Scientist: A phenylalanine sits in a loop at this site on the target, a bacterial DUF4065 domain-containing protein. We start from an 89-residue minibinder.

Target: MDDVLSVAACALCELGCAATMKLQKTVYYAQAYHLAKYKEPLFSERIEAWVNGPVVPDLFEKHRGKFVVEANFLDEYSKDVSQDAAYVVSHVVACVKDMSGAELSGLVRSECPWLEARKGCVPTMRHGGEITISSIYEYYSSAPAGHPVFAA

Starting binder: MDKLERLLDKLADELLEAAEENEEKFEKKMKKVVLKLMSEMGVDNEKIFKEIIKEFEMLKKFHGLKYKDLNEDNFRNQLKFAIMILEKA

Predicted structure:
């Protein structure tokens, strides 16, 4: 299991200059892909169902208030992650590289893990509940055909 | 480029001043600033203009921001995000 900031640093290096909303969704899909492929979480840090999709609050604190960050923004964090983590990050980045943060936000908000964690929230509520590892695993282990990250 | 960096400094200052006055003035200034940035980069496309404004609204909500709480560096960063969109146009 790897630190979420190290995972994000690896992802940002490969994304290049990136919208912070896209960085967050990329990290979310890295967790989801790792869970689906290896049946173990990539990182243990909490994920929450925010109004625009899943967010890792520990990562958000590093880019709070920034719409865009440069590729080196997280260089103070080690990129020495496991071989499996490096593979997952590279796979997910390649899958989403041509999608905007808004497109990714729309996609993740149509998926059960986010929807379940938003139950009881008014649509405009900025923060929702936790998106649990089990809910992520259950949904993405049988992700629908044609998904940009989980294509059959 | 030094010219684009000076433009970003100027435009960020204009947004900061407008944000200190009132929301109506800020909204008008934001649209003018985005159009000026688009002209500088040689982009004349109403759909891209609307995309930038929509993305700004989504990111403001994502970050839980009110424009009156932003400083010059925040506005410069917002304009850099617009440039990222324009470079892909």
């Amino acid at each position: 299991m790897d630190d979420v900031l190290s995972v994000a640093a690896c992802a940002l290096c490969e994304l290049g200059c990136a919208a912070t909303m896209k960085l967050q969704k990329t990290v979310y899909y890295a967790q989801a892909y790792h869970l689906a492929k290896y049946k173990e979480p990539l990182f243990s840090e909490r994920i929450e169902a925010w109004v625009n999709g899943p967010v890792v609050p520990d990562l958000f604190e590093k880019h709070r208030g920034k719409f865009v960050v440069e590729a080196n923004f997280l260089d103070e964090y080690s990129k020495d992650v496991s071989q499996d983590a490096a593979y997952v990050v590279s796979h997910v980045v390649a899958c989403v590289k041509d999608m905007s943060g808004a497109e990714l936000s729309g996609l993740v908000r149509s998926e059960c893990p986010w929807l379940e964690a938003r139950k009881g929230c008014v649509p405009t509520m900025r923060h929702g509940g936790e998106i649990t590892i089990s809910s992520i695993y259950e949904y993405y282990s049988s992700a629908p055909a044609g998904h940009p990250v989980f294509a059959a | 480029m030094d010219k684009l960096e000076r433009l970003l400094d100027k435009l960020a200052d204009e947004l900061l001043e407008a944000a200190e006055e009132n929301e109506e003035k800020f909204e008008k200034k934001m649209k003018k600033v985005v159009l000026k940035l688009m002209s500088e980069m040689g982009v004349d496309n109403e759909k891209i203009f609307k995309e930038i404004i929509k993305e700004f609204e989504m990111l403001k909500k994502f970050h839980g921001l009110k424009y009156k709480d932003l400083n010059e560096d925040n506005f410069r960063n917002q304009l850099k995000f617009a440039i990222m969109i324009l470079e892909k146009a």

Colleague: That phenylalanine is the target's F67, and the binder's third and fourth helices both reach it. Nothing here is measured: structures and binding outcomes alike are computational predictions.

Scientist: What's the predicted binding outcome of F62M, in the binder's third helix?

Colleague: An improvement. The phenylalanine lies against the target's T20, M21, V55, F60 and H63. Methionine keeps M21, adds Q24 and preserves a backbone hydrogen bond to the target's R126. It touches less, but the binder's M58 now packs against the target's N52, and the two chains' H63 residues meet. A flexible side chain may let its neighbours settle. This variant becomes the reference, the design to beat.

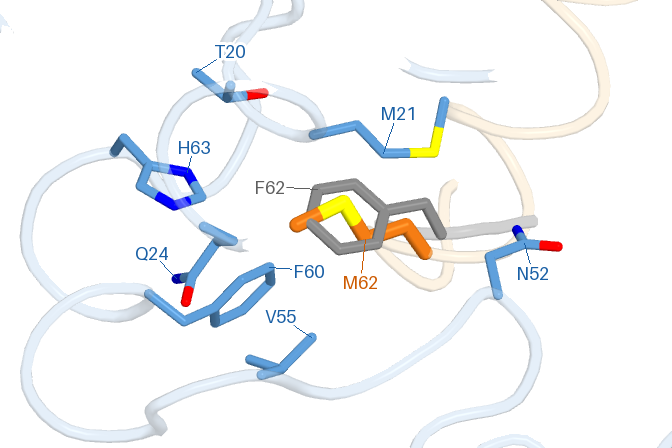
F62M near the target's T20, M21, Q24 and V55, with the old side chain gray, the new one orange and target residues blue. Throughout, dashed lines are the polar contacts of just the one model drawn; a bond that most other predictions lack is treated as absent in the text.

Scientist: With N77S, in the fourth helix, is binding tightened or loosened?

Colleague: Greatly loosened, by the look of the prediction. The asparagine rests on the target's K66 and hydrogen-bonds to the backbone of F67 and V68. Serine is shorter and may fit that loop less well, but the variant has no reliable pose to inspect.

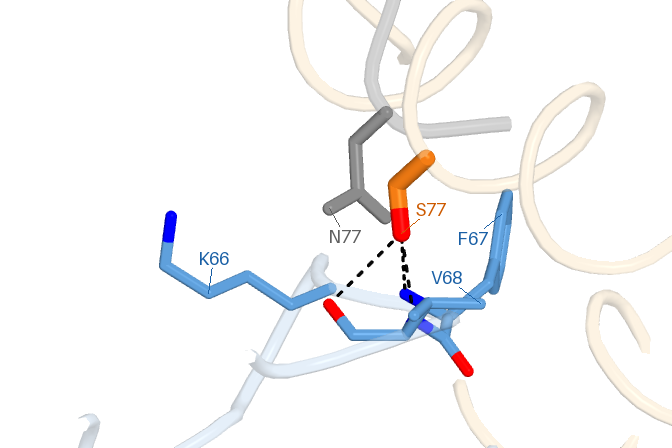
N77S beside the target's K66, F67 and V68.

Scientist: Is M58V+K60V expected to increase affinity?

Colleague: No; a large decrease is expected, and the placement is uncertain. In the third helix, the binder's M58 reaches the target's M21, N52 and A102, while its K60 only grazes F67. Valine lacks methionine's reach and suits helices poorly, though either substitution could be responsible.

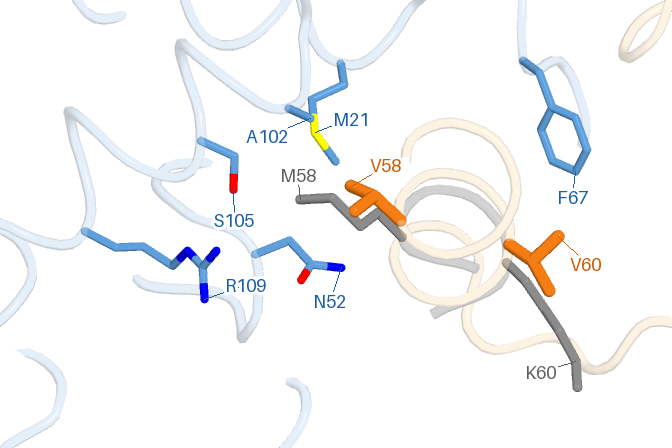
M58V+K60V with the target's M21, N52, F67 and A102.

Scientist: Is the N74K variant going to bind worse?

Colleague: Yes, it is predicted to bind far worse, with no dependable pose. This fourth-helix asparagine merely brushes the target's G65, so its contacts don't explain the drop.

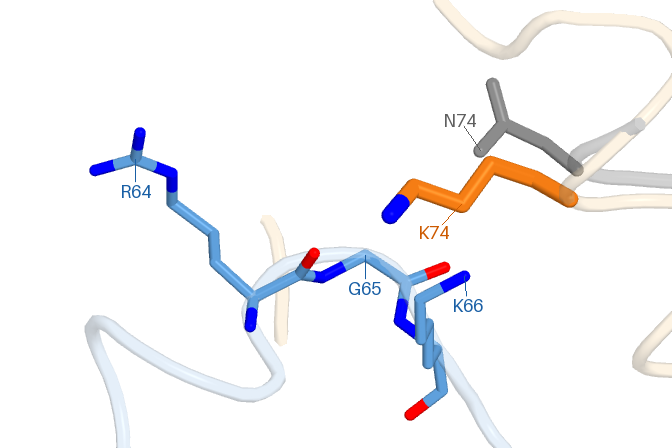
N74K, laid onto the earlier design's pose, near the target's R64, G65 and K66.

Scientist: What's the computed outcome of M62Q?

Colleague: A large reduction, and the binder can't be placed with confidence. The reference's methionine packs against the target's M21 and Q24. Glutamine has a similar length but a polar tip, which probably suits this largely nonpolar patch poorly.

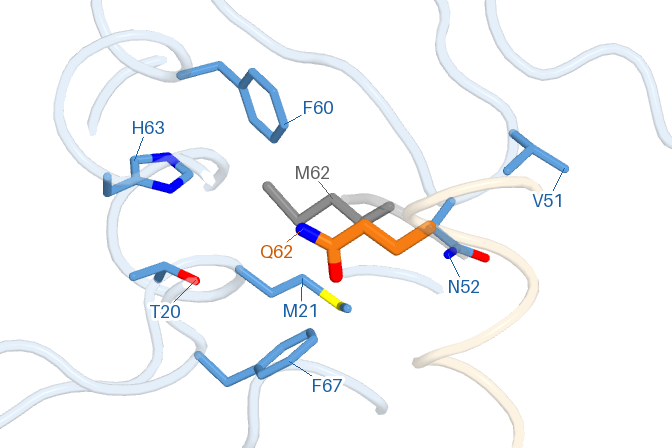
M62Q among the target's T20, M21, F60 and H63.

Scientist: Does N77F tighten or loosen binding?

Colleague: It loosens it sharply in the prediction, leaving the pose unresolved. A phenyl ring can't make the asparagine's hydrogen bonds to the target's F67 and V68 backbone, and it may crowd the loop too.

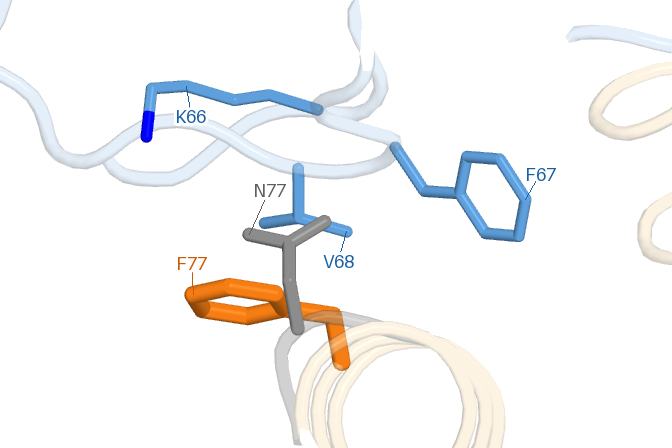
N77F next to the target's K66, F67 and V68.

Scientist: Should K61L+H63L increase affinity?

Colleague: Yes, a large increase is expected. Both sit in the third helix. Leucine at 61 keeps the lysine's backbone hydrogen bond to the target's R126 and adds packing against V51. Leucine at 63 gives up the histidine's hydrogen bonds to the target's T20 and the G65 and K66 backbone. It still packs against the target's F60, K66 and F67, and its own backbone bonds to R126.

Elsewhere, the binder's M62 trades the target's Q24 for T20 and V55, its N74 bonds to the G65 backbone, and its F56 leaves F67. Nonpolar side chains plausibly suit these surfaces because they cost less to strip of water, but neither leucine can take the credit alone. This is the new reference.

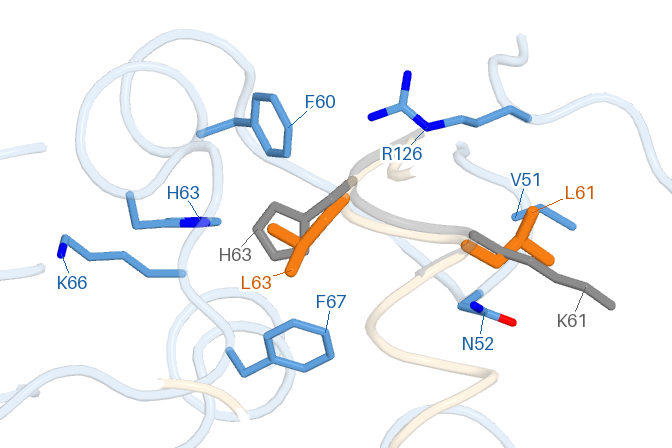
K61L+H63L with the target's V51, F60, K66, F67 and R126.

Scientist: Is the F81L variant going to bind worse?

Colleague: No, about equally, according to the prediction. This fourth-helix phenylalanine covers the target's A19, F67 and V68, and leucine retains A19 and F67. Meanwhile the binder's E55 swaps its hydrogen bond to the target's S100 for one to the G101 backbone, and the binder's K54 takes over its packing against A102. An aromatic ring seems dispensable here, but with no gain the reference keeps F81.

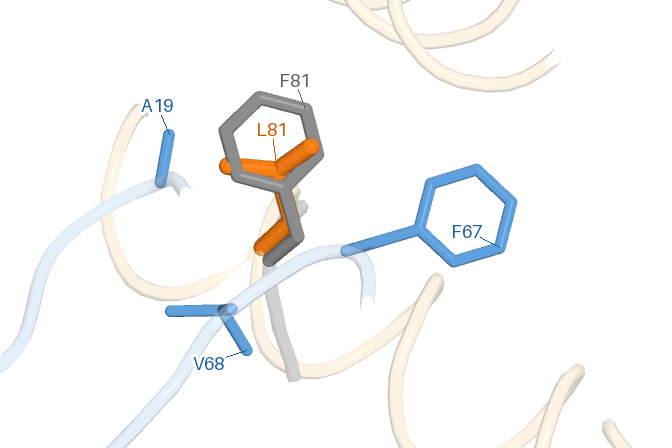
F81L against the target's A19, F67 and V68.

Scientist: What's the predicted outcome of N77Y+K80F?

Colleague: A steep reduction, without a trustworthy pose. The binder's K80, also in the fourth helix, hardly reaches the target's V68 and E70. Tyrosine at 77 removes the amide that bonds to the target's loop, which fits the phenylalanine result, although K80F may contribute.

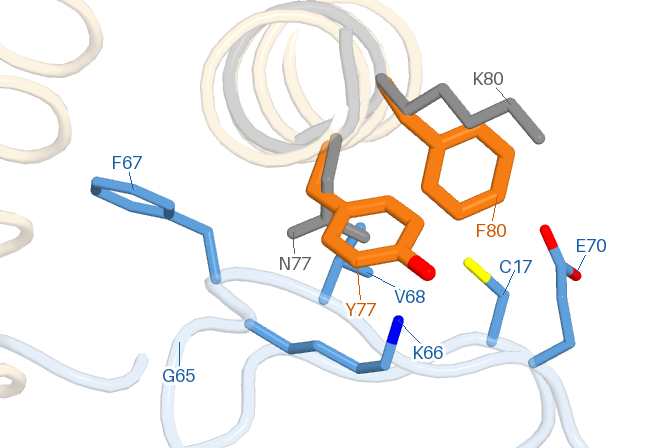
N77Y+K80F, laid onto the earlier design's pose, near the target's K66, F67, V68 and E70.

Scientist: With N77S on the present reference, is binding tightened or loosened?

Colleague: Much loosened, the prediction suggests. Here there is a pose, and serine still hydrogen-bonds to the target's F67 and V68 backbone. What goes is packing against the target's K66, from both this position and the binder's L63. Hydrogen bonding alone seems insufficient, so asparagine's length and shape probably matter too.

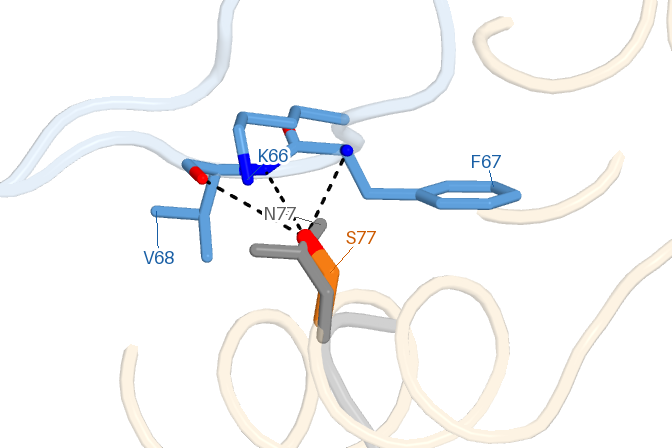
N77S at the target loop containing K66, F67 and V68.

Scientist: Is F81K expected to increase affinity?

Colleague: No; a large decrease is expected, and no convincing arrangement emerges. Lysine would bring a charge to the target's nonpolar A19, F67 and V68. Since leucine is tolerated, the likely requirement is hydrophobicity.

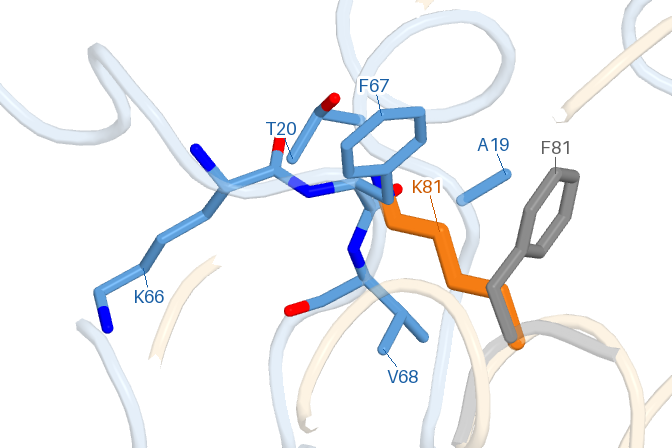
F81K, laid onto the earlier design's pose, by the target's A19, F67 and V68.

Scientist: Will the L59F+L63F variant bind worse?

Colleague: Yes, worse, as modelled. In the third helix, the ring at 59 touches the target's M21 and F67 just as leucine does, and the ring at 63 keeps leucine's contacts and adds the target's G65. However, the binder's M62 loses the target's T20, and its E55 loses the S100 hydrogen bond and packing against A102. The extra bulk may nudge the helix out of place, though I can't say which ring matters.

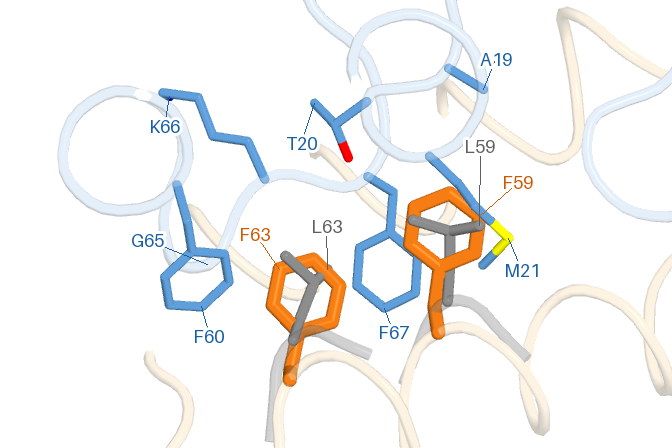
L59F+L63F with the target's M21, F60, G65, K66 and F67.

Scientist: What's the predicted binding outcome of M62Y+G64I?

Colleague: A large reduction, with the binder's position in doubt. Its M62 fits against the target's T20, M21 and V55, where tyrosine would be stiffer and carry a hydroxyl. Its G64, in the loop after the third helix, just skims the target's R126, and isoleucine could restrict that turn. Either might account for it.

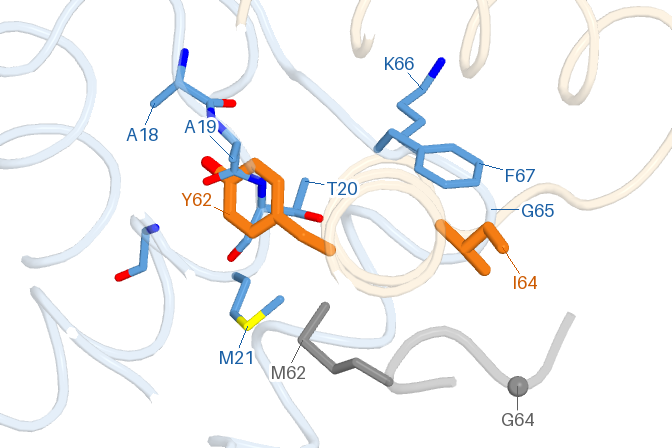
M62Y+G64I, laid onto the earlier design's pose, near the target's T20, M21, K66 and F67.

Scientist: With E51R+E55N+L63F, is binding tightened or loosened?

Colleague: Predicted to be far looser, with no settled pose. Along the third helix, the binder's E51 scarcely meets the target's S100, whereas E55 hydrogen-bonds to S100 and the A102 backbone. Asparagine may fall short of those partners, arginine reverses a charge, and phenylalanine enlarges the leucine facing the target's F60. Their effects can't be separated.

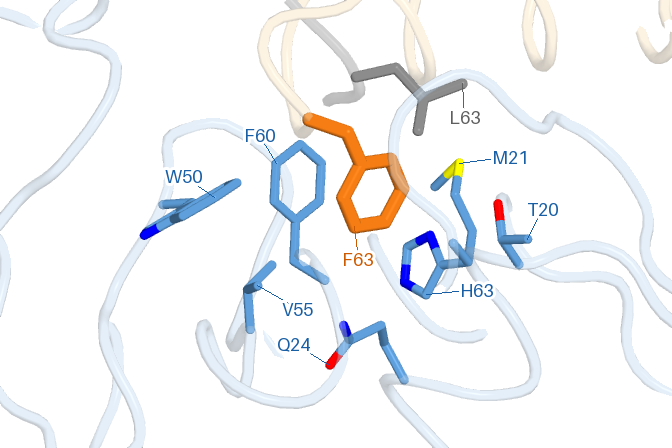
L63F from this variant, with the target's T20, M21, V55, F60 and H63.

Scientist: Is M58Y+N77W expected to raise affinity?

Colleague: No; a large fall is expected, and the model offers no secure placement. Large rings replace both the methionine lying against the target's M21 and A102 and the asparagine bonded to its loop. Crowding is plausible at either spot, so this doesn't isolate position 58.

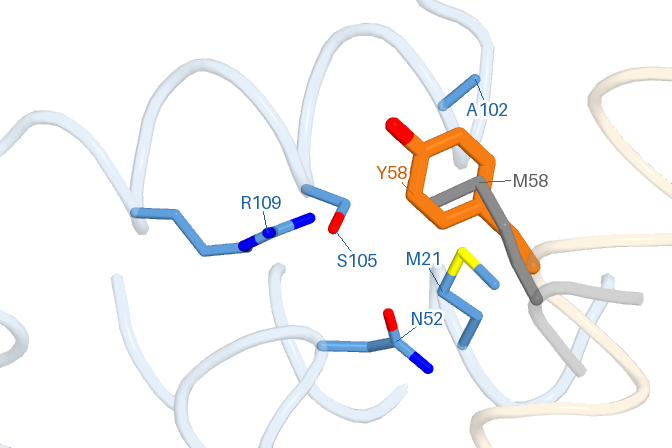
M58Y from this variant, near the target's M21, N52 and A102.

Scientist: Is the L59S+K60A+N74K variant going to bind worse?

Colleague: No, it is predicted to bind better. Serine at 59 loses leucine's contact with the target's M21 but keeps F67, and alanine at 60 packs against F67, which the lysine only grazed. Lysine at 74 gives up the hydrogen bond to the target's G65 backbone and touches G65 and F67 lightly. The binder's L70 gains F67 and its K54 gains A102, while its M84 loses A19.

Smaller side chains may let the binder close around the target's F67. N74K fares badly alone on an earlier reference, so its effect seems to depend on context, and it needn't be helping here. All three substitutions pass into the reference.

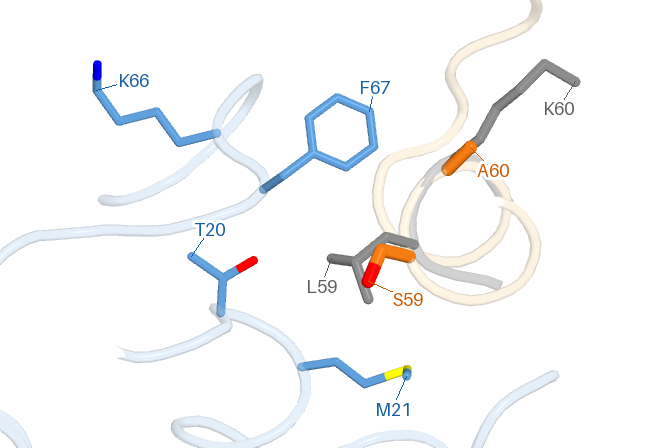
L59S+K60A from this variant, with the target's T20, M21, K66 and F67.

Scientist: And on that reference, what's the predicted outcome of N77S?

Colleague: A large reduction again, with an unreliable pose. The asparagine here no longer packs against the target's K66 but still bonds to the F67 and V68 backbone. Lost K66 packing therefore can't be the whole explanation for serine, and the amide's exact fit to the loop probably counts.

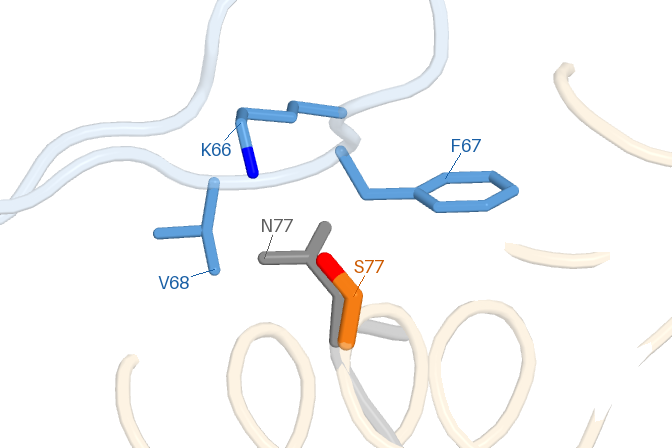
N77S, laid onto the earlier design's pose, facing the target's K66, F67 and V68.

Scientist: Which design is best overall?

Colleague: The one carrying L59S+K60A+K61L+F62M+H63L+N74K. It is predicted to bind far better than the starting design, and its modelled interface is a confident one.

Final binder: MDKLERLLDKLADELLEAAEENEEKFEKKMKKVVLKLMSEMGVDNEKIFKEIIKEFEMSALMLGLKYKDLNEDKFRNQLKFAIMILEKA

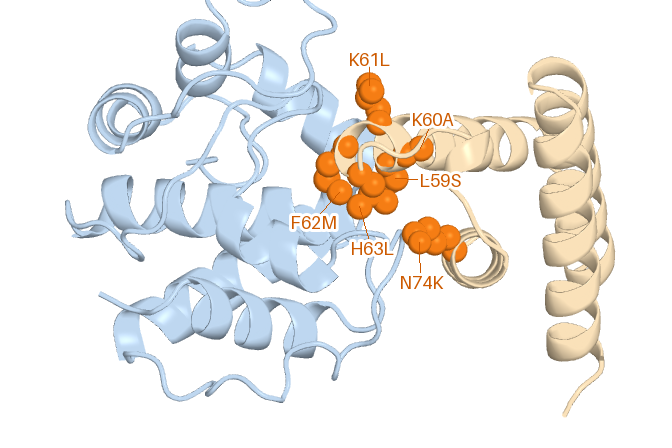
The whole final complex, with the target pale blue, the binder pale orange and the side chains that differ from the start as orange spheres.

Scientist: So what does this target want from a binder?

Colleague: The predictions favor enclosing the target's F67, here with the binder's S59, A60, L63, L65, L70, Q78 and F81. They favor asparagine at binder position 77 to bond to that loop's backbone, and a hydrophobic residue at 81, either phenylalanine or leucine.

Along the third helix, they favor methionine at 62 against the target's T20, M21 and V55, and the leucine pair at 61 and 63 against its V51 and F60. Small residues at 59 and 60 do well together, in the company of K74. The binder's M58, against the target's M21, and E55, by S100 and A102, look worth keeping, though neither is changed alone.

They argue against serine or aromatic rings at binder position 77, glutamine at 62, lysine at 81, and enlarging 59 and 63 together.